# Changing a minibinder against SycE

The target is the type III secretion chaperone SycE from Chlamydiia.

Target sequence: MELEDLLLEYGRSKQLGRLQLDSSGLCTLLMNGHYLITFEKSLDQEGFYLYSSVGSLPLEKEGEVSLMALKGNLFGRETGRASLGYVEQTRSLVLFEYFDKNELNYPQFIQRFNQFVKYLFYWITKLKAFASQDSDKKAVVELRPTFHHSKKIFYA

Starting binder sequence: QEFRIRASRLFLREEITISVNPSNGPDVAYVSISRRRRGGNTVVTIEVTYREGNELKTRTFILLRRRRR

The two are predicted to dock like this:
């Protein structure tokens, strides 16, 4: 399915009216009042990216956070189908996922979008906890996101 | 619902940070961002569309950024 069609169906399902790509091929959602998620059509038009900032690297902990991100990225252990990348201009970690328009329908899109949001929330929470607590080695249990934990998980 | 907007760059574009006060807000909102040059500045218009009860509401925020290029 084309990104435009996926967004139309999503907008209807959420009763948000008509969701559209802008002139730059972008559409942005605000999830749970805090998390901007952007859809961006790929340059070749064969798919699209879903992406969001996880947060900035804390000063004096850049190496530790980078290693943590690399470990979580390995074979998708803490990112699933998504990946973590680094944006130098903002010193930000970004979670991103590529979608091939020829490999999904709307139910599959929603399933993958829900998984992306779960990993996004997981990484935002993990980075915030790490940045705010120098001595916190065991105060917060390091968990993989669960798909069935509804009270703190954003649903697409 | 109270919206707070900060603009910064993301992926060589304007980085936009939006938070709802209090921290729990609508589950999902549609964000439309447009940019227009006006003199030596860039005008960034942000429209946030969300449901409040049975109503679909839109809030508009305008940010003025000094143009570097």
């Amino acid at each position: 399915m084309e990104l435009e069609d996926l967004l139309l169906e999503y907008g209807r399902s959420k009763q948000l009216g008509r969701l559209q790509l802008d002139s730059s091929g972008l559409c942005t959602l605000l999830m749970n009042g805090h998390y901007l998620i952007t859809f961006e059509k790929s340059l070749d038009q064969e798919g699209f990216y879903l992406y969001s900032s996880v947060g900035s690297l804390p000063l004096e902990k850049e190496g530790e956070v980078s290693l943590m991100a690399l470990k979580g990225n390995l074979f998708g252990r803490e990112t699933g189908r998504a990946s973590l990348g680094y944006v130098e201009q903002t010193r930000s970690l970004v979670l991103f996922e590529y979608f091939d328009k020829n490999e999904l329908n709307y139910p599959q899109f929603i399933q993958r979008f829900n998984q992306f949001v779960k990993y996004l929330f997981y990484w935002i929470t993990k980075l915030k906890a790490f940045a705010s607590q120098d001595s916190d080695k065991k105060a917060v249990v390091e968990l993989r996101p669960t798909f069935h934990h509804s009270k703190k998980i954003f649903y697409a | 619902q109270e919206f707070r907007i900060r603009a910064s760059r993301l992926f060589l574009r304007e980085e936009i940070t939006i938070s709802v006060n209090p921290s729990n807000g609508p589950d999902v909102a549609y964000v439309s961002i447009s940019r227009r040059r006006r003199g030596g500045n860039t005008v960034v218009t942000i429209e946030v569309t969300y449901r409040e009860g049975n109503e679909l509401k839109t809030r508009t925020f305008i940010l003025l950024r000094r143009r570097r290029r």

All structures and binding outcomes here are computed by a model rather than measured.

## Step 1: p.Leu12Val, p.Ala29Gln, p.Arg51Met

The starting binder is the incumbent, the best design so far. Its helical Leu12 has no stable target contact. In its strands, Ala29 pairs backbones with target Leu30, and Arg51 hydrogen-bonds to target Gln15. Would these changes hurt its predicted grip?

Result: Yes, severely. The model cannot place the variant with confidence, so contacts offer no explanation. Glutamine may crowd the paired strands.

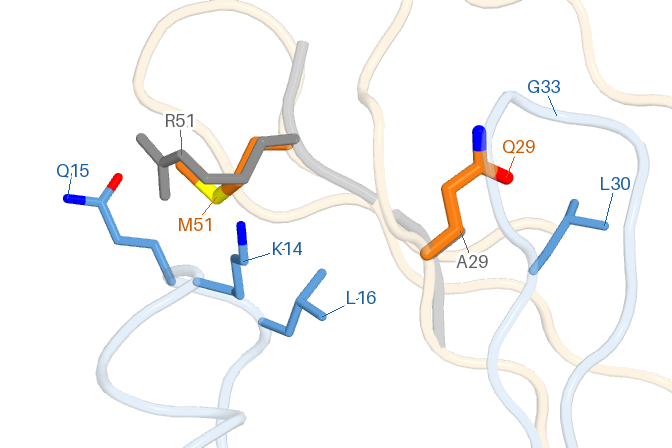
p.Ala29Gln and p.Arg51Met near target Gln15 and Leu30, with old side chains gray, new ones orange and target residues blue. Throughout, dashed lines are the polar contacts of just the one model drawn; some don't hold up in repeat predictions, and the text doesn't count them.

## Step 2: p.Leu10Met, p.Ile18Gln, p.Tyr30Trp

In the binder's helix, Leu10 grazes target Tyr51 and Val94, while Ile18 rests on target Leu30 and Leu36. Strand residue Tyr30 lies against target Leu19 and Cys27 and hydrogen-bonds to the Gln20 backbone. How would this variant fare against the incumbent?

Result: Likely on par, so the incumbent stays. In a shifted pose, Met10 settles against target Tyr51, Val87 and Val94, Gln18 disengages, and Trp30 covers target Arg18, Leu19 and Gln20. Gains and losses may cancel.

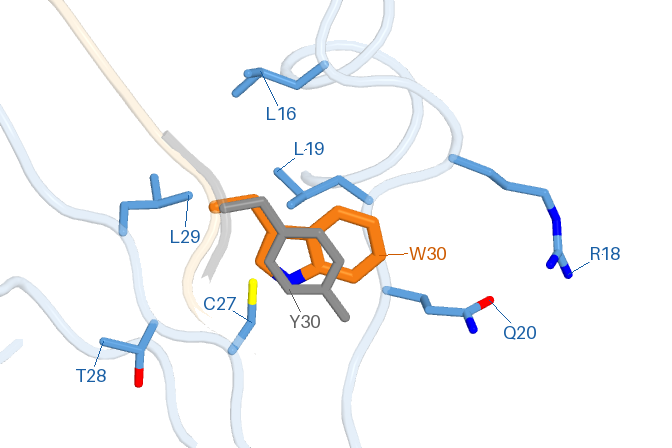
p.Tyr30Trp by target Arg18, Leu19 and Gln20, with the old binder overlaid on the new pose.

## Step 3: p.Leu10Met, p.Ile18Val, p.Ser23Thr

Binder Leu10 brushes target Tyr51 and Val94, Ile18 touches target Leu30 and Leu36, and loop residue Ser23 skims target His34. Can these changes be regarded as beneficial?

Result: No, they are predicted to be inconsequential. Met10 only grazes target Tyr51, and Thr23 loses contact. Val18 keeps both leucines, so the hydrophobic contact seems to survive a smaller side chain.

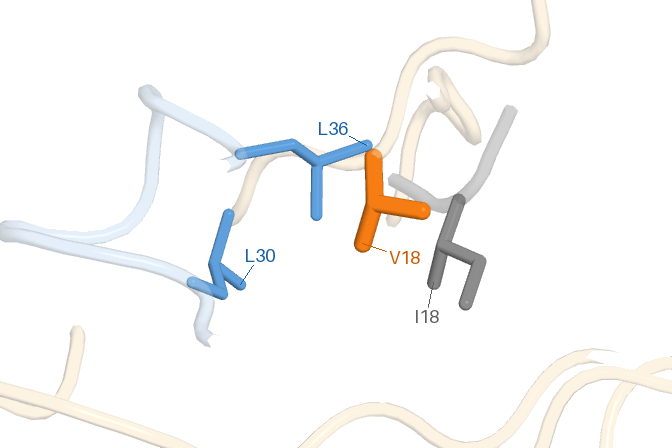
p.Ile18Val beside target Leu30 and Leu36.

## Step 4: p.Leu12Ile, p.Ala29Trp, p.Val31Gln

Binder Leu12 makes no lasting contact. Ala29 and Val31 pair with the backbones of target Leu30 and Thr28 respectively, and Val31 nestles against both residues. Should I prioritize this variant?

Result: No, predicted binding falls sharply, and no reliable pose emerges. A bulky ring and a polar amide plausibly disrupt the strand pairing, though the Leu12 change could also contribute.

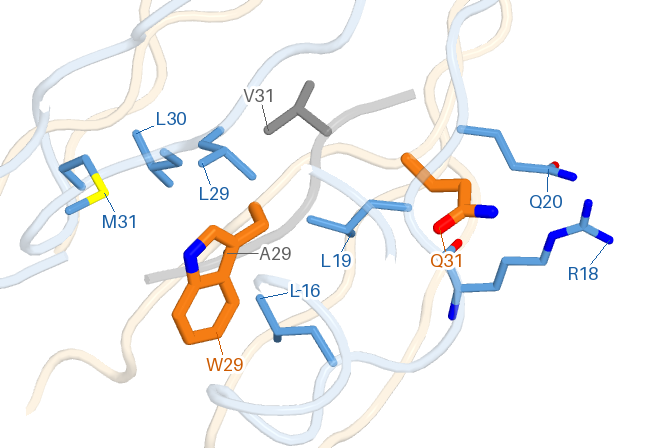
p.Ala29Trp and p.Val31Gln near target Leu29, Leu30 and Met31, overlaid on the earlier pose.

## Step 5: p.Ser19His, p.Pro26Gln, p.Tyr30Gln

Binder Ser19, in the helix, grazes target Gly33 and His34, and loop residue Pro26 grazes target Asn32 and Gly33. Tyr30 engages target Leu19, Gln20 and Cys27. True or false: these changes would boost predicted affinity.

Result: False; it goes down. His19 and Gln26 make only glancing contacts. Gln30 keeps target Leu19 alone, suggesting that a flexible amide cannot replace the ring's coverage.

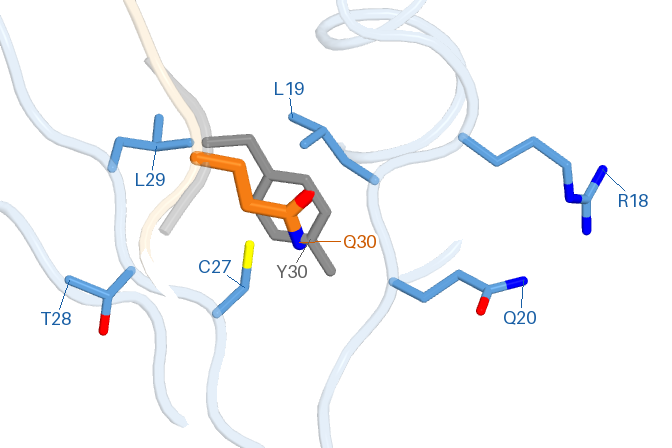
p.Tyr30Gln near target Leu19, Gln20 and Cys27.

## Step 6: p.Arg9Met, p.Tyr30Phe, p.Val31Ile

The binder's helical Arg9 has no stable partner. Tyr30 hydrogen-bonds to the target Gln20 backbone, and Val31 sits on target Thr28 and Leu30. Is this variant something I'd regret ordering?

Result: Probably; predicted binding gets worse. Met9 brushes target Thr28, and Ile31 keeps valine's contacts. Phe30 lies on target Leu19, Cys27 and Leu29 but lacks the hydroxyl to bond to Gln20, which may be the cost.

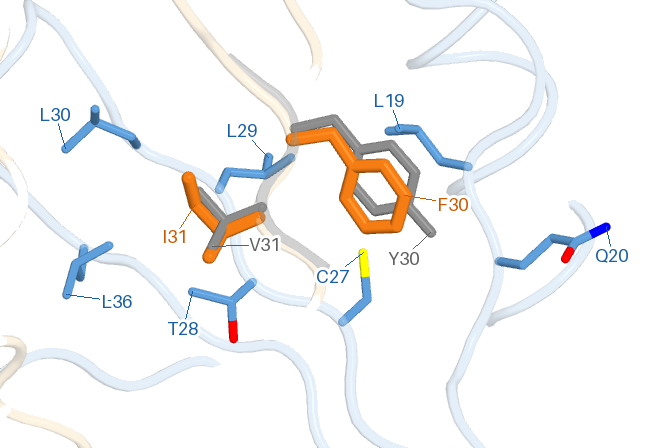
p.Tyr30Phe and p.Val31Ile near target Leu19, Gln20, Thr28 and Leu30.

## Step 7: p.Phe11Leu, p.Ile18Asn, p.Arg51Met

The binder's helical Phe11 has no regular contact, Ile18 meets target Leu30 and Leu36, and Arg51 bonds to target Gln15. Would these changes hurt its grip?

Result: No, predicted binding holds steady. Leu11 skims target Thr90, Asn18 disengages, and Met51 touches target Gln15 without hydrogen bonds. Neither the Ile18 packing nor those bonds appear essential, so p.Arg51Met alone is unlikely to explain step 1.

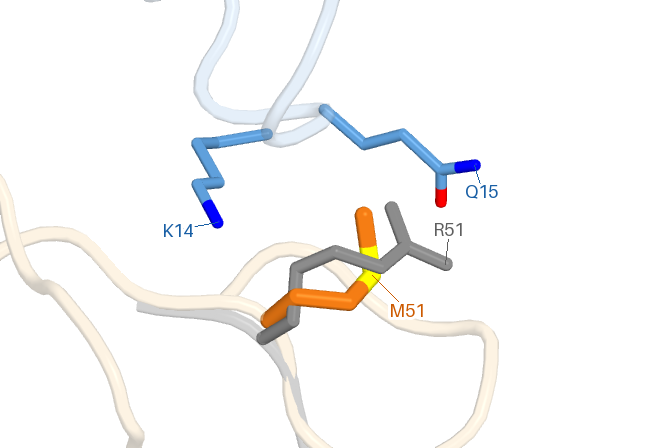
p.Arg51Met beside target Lys14 and Gln15.

## Step 8: p.Thr17Glu, p.Ser23Pro, p.Ser34Lys

Binder Thr17, in the helix, and Ser34, in a strand, have no stable target contacts. Ser23 brushes target His34. How would this variant compare with the incumbent?

Result: Likely better, and it becomes the incumbent, carrying all three changes forward. Glu17 grazes target Leu36, Pro23 grazes target His34, and Lys34 stays unengaged. The pose shifts, bringing binder Phe3 onto target Leu30. Proline may stiffen the loop, but these sparse contacts hardly explain the gain.

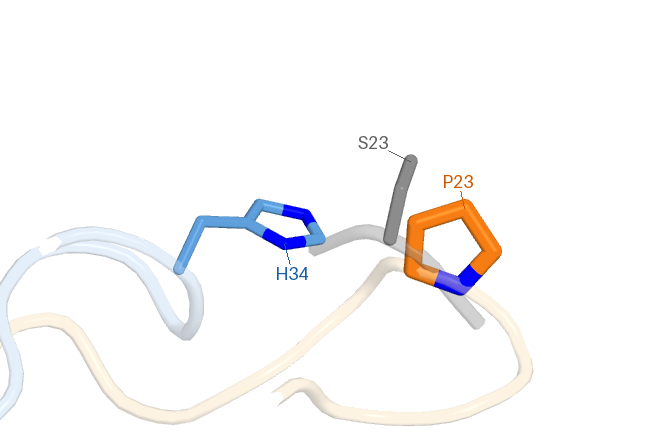
p.Ser23Pro beside target His34, with the old binder overlaid on the new pose.

## Step 9: p.Glu17Gly, p.Ile18Val, p.Arg66Val

Binder Glu17 skims target Leu36, Ile18 rests on target Leu30 and Leu36, and strand residue Arg66 has no steady partner. Can these changes be considered beneficial?

Result: No, they are predicted to be detrimental. Gly17 and Val66 make no stable contact, Val18 keeps only target Leu36, and binder Phe3 leaves target Leu30. Since Val18 is tolerated in step 3, glycine loosening the helix is a plausible cause.

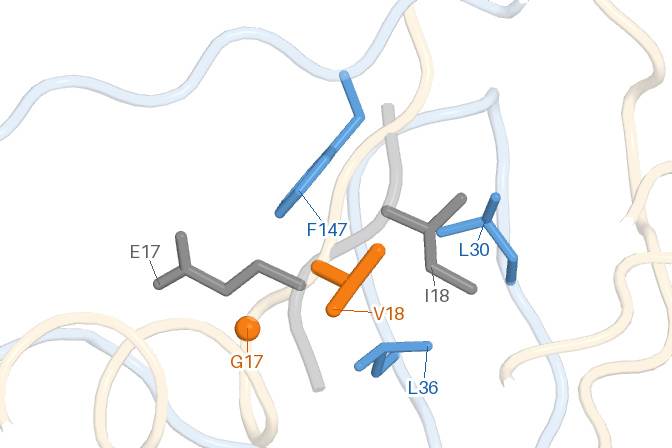
p.Glu17Gly and p.Ile18Val near target Leu30, Leu36 and Phe147.

## Step 10: p.Ile18Thr, p.Tyr30Met, p.Thr60Glu

Binder Ile18 touches target Leu30 and Leu36, Tyr30 spans target Leu19, Gln20 and Cys27, and strand residue Thr60 is unengaged. Does this variant deserve priority?

Result: No, predicted binding falls. Thr18 and Glu60 have no lasting contacts, and Met30 retains only target Leu19. The binder's backbone bonds to target Gly33 also disappear. Hydrophobicity alone seems insufficient at binder position 30.

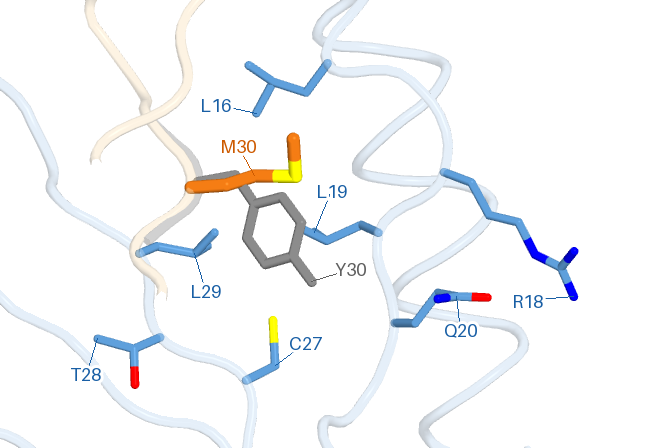
p.Tyr30Met near target Leu19, Gln20 and Cys27.

## Step 11: p.Asp27Asn, p.Val31Leu, p.Arg65Leu

Binder loop residue Asp27 pairs backbones with target Asn32. Val31 engages target Thr28 and Leu30, while strand residue Arg65 has no stable contact. True or false: these changes would raise predicted affinity.

Result: False; it drops. Asn27 and Leu31 keep the old contacts, and Leu65 adds none, but binder Phe3 and Ile18 slip off target Leu30. The larger leucine may displace them, or the lost charge at position 27 may matter.

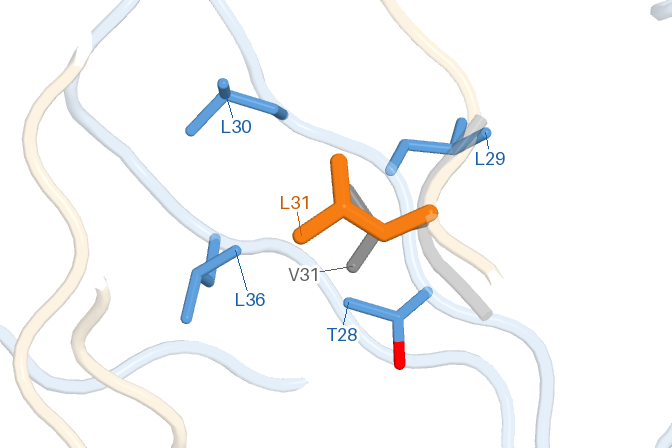
p.Val31Leu near target Thr28, Leu30 and Leu36.

## Step 12: p.Ala7Gly, p.Phe11Leu, p.Ile62Thr

In the incumbent, Phe11 lies against target Tyr51 and Val87. Loop residue Ala7 and strand residue Ile62 lack steady contacts. Would I regret ordering this variant?

Result: Not really; predicted binding is about unchanged, and the incumbent stays. Gly7 and Thr62 remain unengaged, while Leu11 keeps target Tyr51. As in step 7, a smaller hydrophobic side chain appears adequate here.

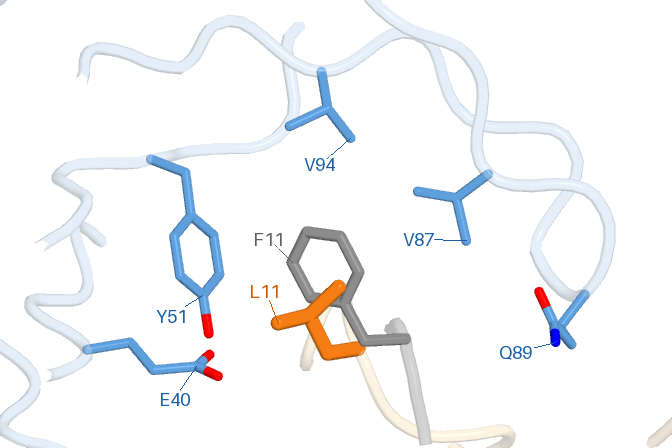
p.Phe11Leu near target Tyr51 and Val87.

## Step 13: p.Ser19Met, p.Tyr50Met, p.Arg68Tyr

Binder Ser19 brushes target Gly33 and His34, strand residue Tyr50 brushes target Leu16, and Arg68 in the tail is unengaged. Would these changes hurt the binder's grip?

Result: Yes, they are predicted to weaken it. Met19 leans on target His34, Met50 still grazes target Leu16, and Tyr68 adds no contact. Binder Pro26 loses its backbone bond to target Gly33, perhaps because the larger residue 19 nudges the loop away.

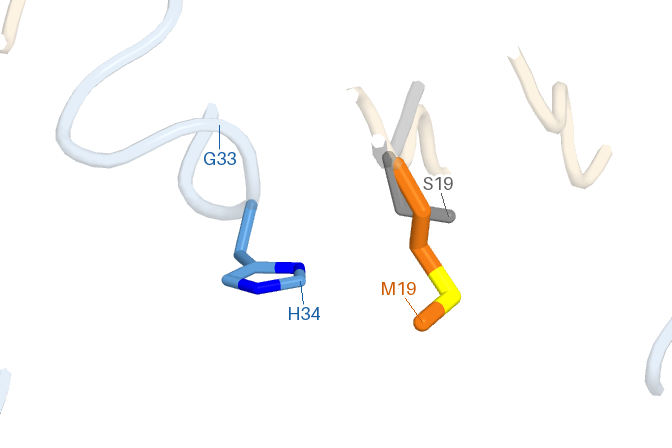
p.Ser19Met beside target Gly33 and His34.

## Step 14: p.Val20Leu, p.Val28Ile, p.Tyr30Asn

Binder loop residue Val20 bonds through its backbone to target Gly33. In the strand, Val28 nestles among target Tyr10, Lys14, Leu16, Leu29 and Met31, and Tyr30 engages target Leu19, Gln20 and Cys27. How would this variant fare against the incumbent?

Result: Likely far worse, with no trustworthy pose. Isoleucine may overfill the Val28 site while asparagine leaves the Tyr30 surface uncovered, but neither effect is isolated.

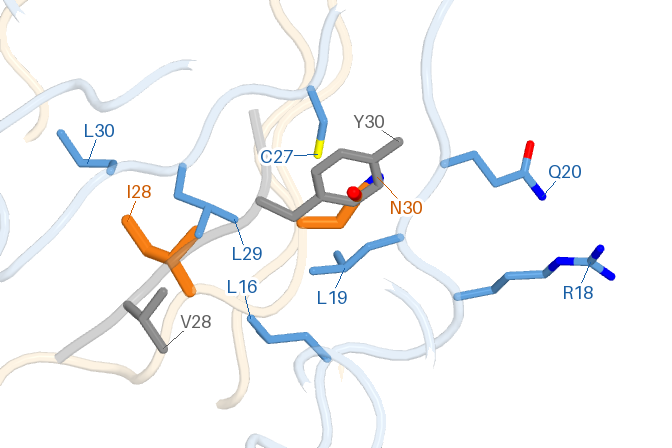
p.Val28Ile and p.Tyr30Asn near target Leu16, Leu19 and Leu29, overlaid on the earlier pose.

## Step 15: p.Ile18Arg, p.Pro23Glu, p.Asp27Met

Binder Ile18 rests on target Leu30 and Leu36, Pro23 skims target His34, and Asp27 pairs with target Asn32. Can these changes be regarded as helpful?

Result: No, they are predicted to be detrimental. Arg18 and Glu23 lose contact as the pose shifts, while Met27 keeps the backbone bond. Losing proline's rigidity or, as in step 11, aspartate's charge could be responsible.

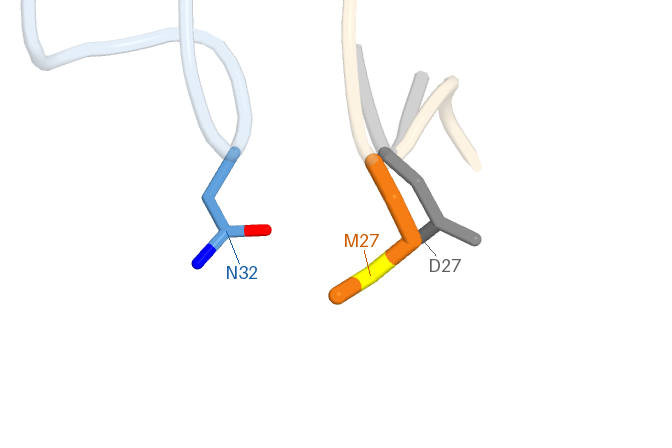
p.Asp27Met beside target Asn32.

## Step 16: p.Arg13Gln, p.Ile18Asn, p.Pro26Ile

The binder's helical Arg13 has no stable partner, Ile18 touches target Leu30 and Leu36, and Pro26 bonds through its backbone to target Gly33. Should I prioritize this variant?

Result: Yes, predicted binding rises greatly, and all three changes pass into the new incumbent. Gln13 lies against target Leu36 and Ser53 and hydrogen-bonds to Ser52 and the Ser53 backbone. Asn18 disengages, and Ile26 only brushes target Asn32 and Gly33.

In the shifted pose, binder Arg4 pairs backbones with target Leu43 and rests on Tyr49, while binder Ile5 meets target Glu40. A neutral amide, shorter than arginine, may let the helix settle onto the target's sheet. Gln13 is the likeliest contributor, although it is never tested alone.

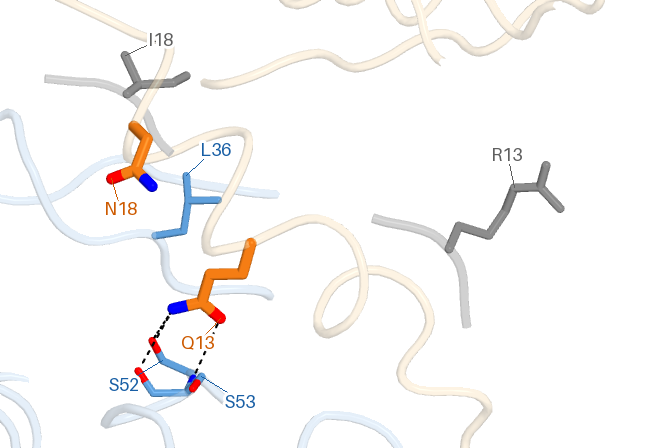
p.Arg13Gln and p.Ile18Asn near target Leu36, Ser52 and Ser53, with the old binder overlaid on the new pose.

## Step 17: p.Ala7Arg, p.Ala29Gly, p.Tyr30Arg

The backbone of binder Ala7 now bonds to target Glu40. Ala29 pairs with target Leu30, and Tyr30 spans target Leu19, Gln20 and Cys27. True or false: these changes would boost predicted affinity.

Result: False; it plunges. Arg7 moves to target Gln89 and Thr90, Gly29 keeps its backbone bond, and Arg30 holds only target Leu19. Binder Arg4 and Ile5 lose their new contacts. The N-terminal loop and the strand probably both suffer, with glycine making the strand more flexible.

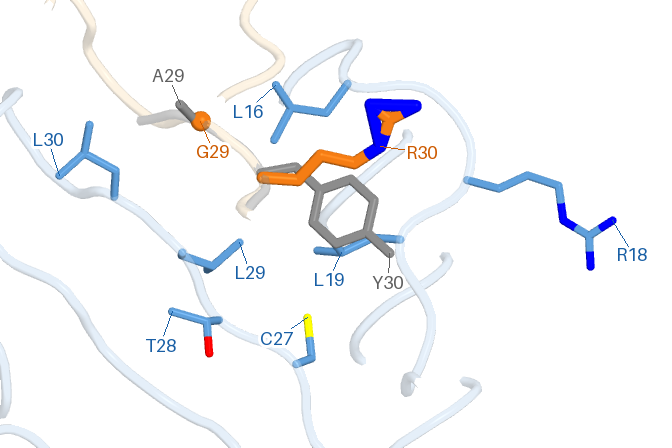
p.Ala29Gly and p.Tyr30Arg near target Leu19, Cys27 and Leu30.

## Step 18: p.Leu10Phe, p.Glu17Gln, p.Arg51His

Binder Leu10 now sits on target Tyr51, Ser53 and Val94. Glu17 and Arg51 bond to the backbones of target Leu36 and Gln15 respectively. Is this an order I'd regret?

Result: Probably; predicted binding worsens. Phe10 adds target Val87, Gln17 adds target His34 and Tyr35, and His51 still bonds to target Gln15. Yet binder Arg4 and Ile5 lose their hold on target Leu43, Tyr49 and Glu40. The rigid ring may pry that end of the binder away.

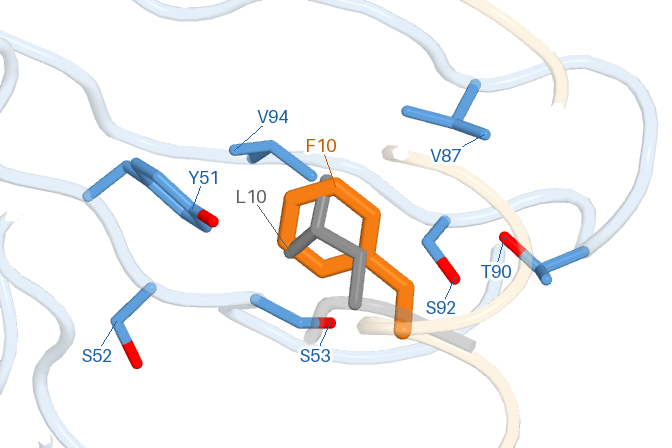
p.Leu10Phe near target Tyr51, Ser53, Val87 and Val94.

## Step 19: p.Arg6Asn, p.Thr49Tyr, p.Tyr50Asp

The backbone of binder loop residue Arg6 bonds to target Glu40, while strand residues Thr49 and Tyr50 graze target Leu16. Would these changes hurt the binder's grip?

Result: Yes, predicted binding weakens drastically, leaving no credible pose. Contacts cannot explain this, though aspartate favors strands poorly and may destabilize the binder's sheet.

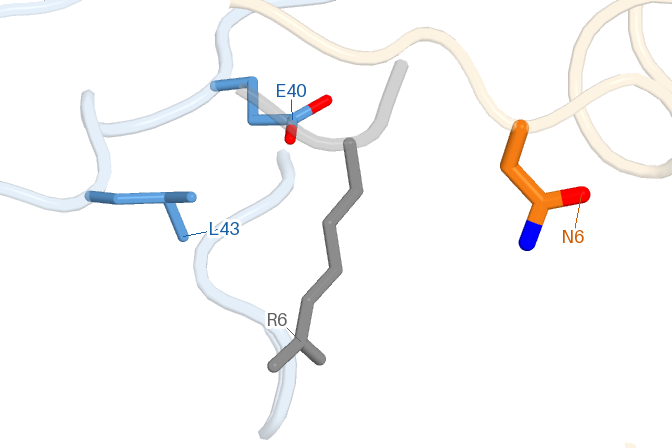
p.Arg6Asn near target Glu40 and Leu43, overlaid on the earlier pose.

## What the target wants from a binder

The best design comes from step 16 and is predicted to bind far better than the start, with a confidently modelled interface. It carries p.Arg13Gln, p.Thr17Glu, p.Ile18Asn, p.Ser23Pro, p.Pro26Ile and p.Ser34Lys.

Final binder sequence: QEFRIRASRLFLQEEIENSVNPPNGIDVAYVSIKRRRRGGNTVVTIEVTYREGNELKTRTFILLRRRRR

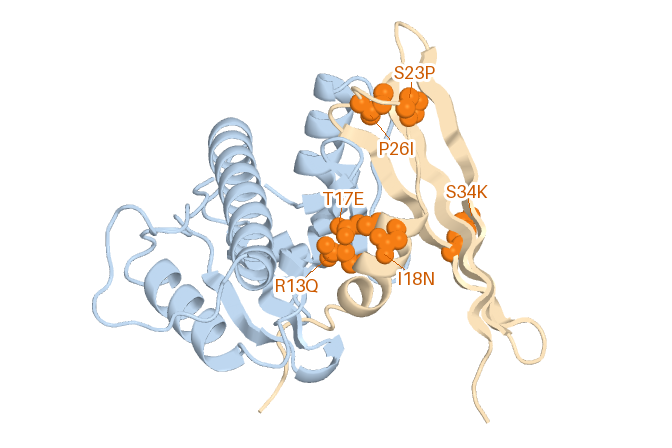
The final complex, with the target pale blue, the binder pale orange and side chains that differ from the start as orange spheres.

The predictions favor binder residues 27 to 31 pairing backbones along target Thr28 to Asn32. Here they favor acidic Asp27 for a salt bridge to target Lys14, compact Val28 and Val31, and small Ala29. Position 30 suits a large aromatic able to reach both target Leu19 and Gln20, meaning tyrosine or possibly tryptophan.

In the binder's helix, the favored design has Arg9 forming a salt bridge with target Asp22, and aliphatic Leu10 on target Tyr51 and Val94. Polar Gln13 and Glu17 bond to target Ser52, Ser53 and Leu36, while position 18 need not be hydrophobic. Ahead of the helix, binder residues 4 to 7 hold the surface around target Glu40, Leu43 and Tyr49 through backbone bonds and packing.

Because changes come in groups, individual blame is uncertain. Still, the predictions disfavor replacing binder Ala29 or Val31, removing the charge at 27, enlarging Ser19, or losing the reach from position 30 to target Gln20. They also disfavor extra helix contacts that come at the expense of the N-terminal loop's hold.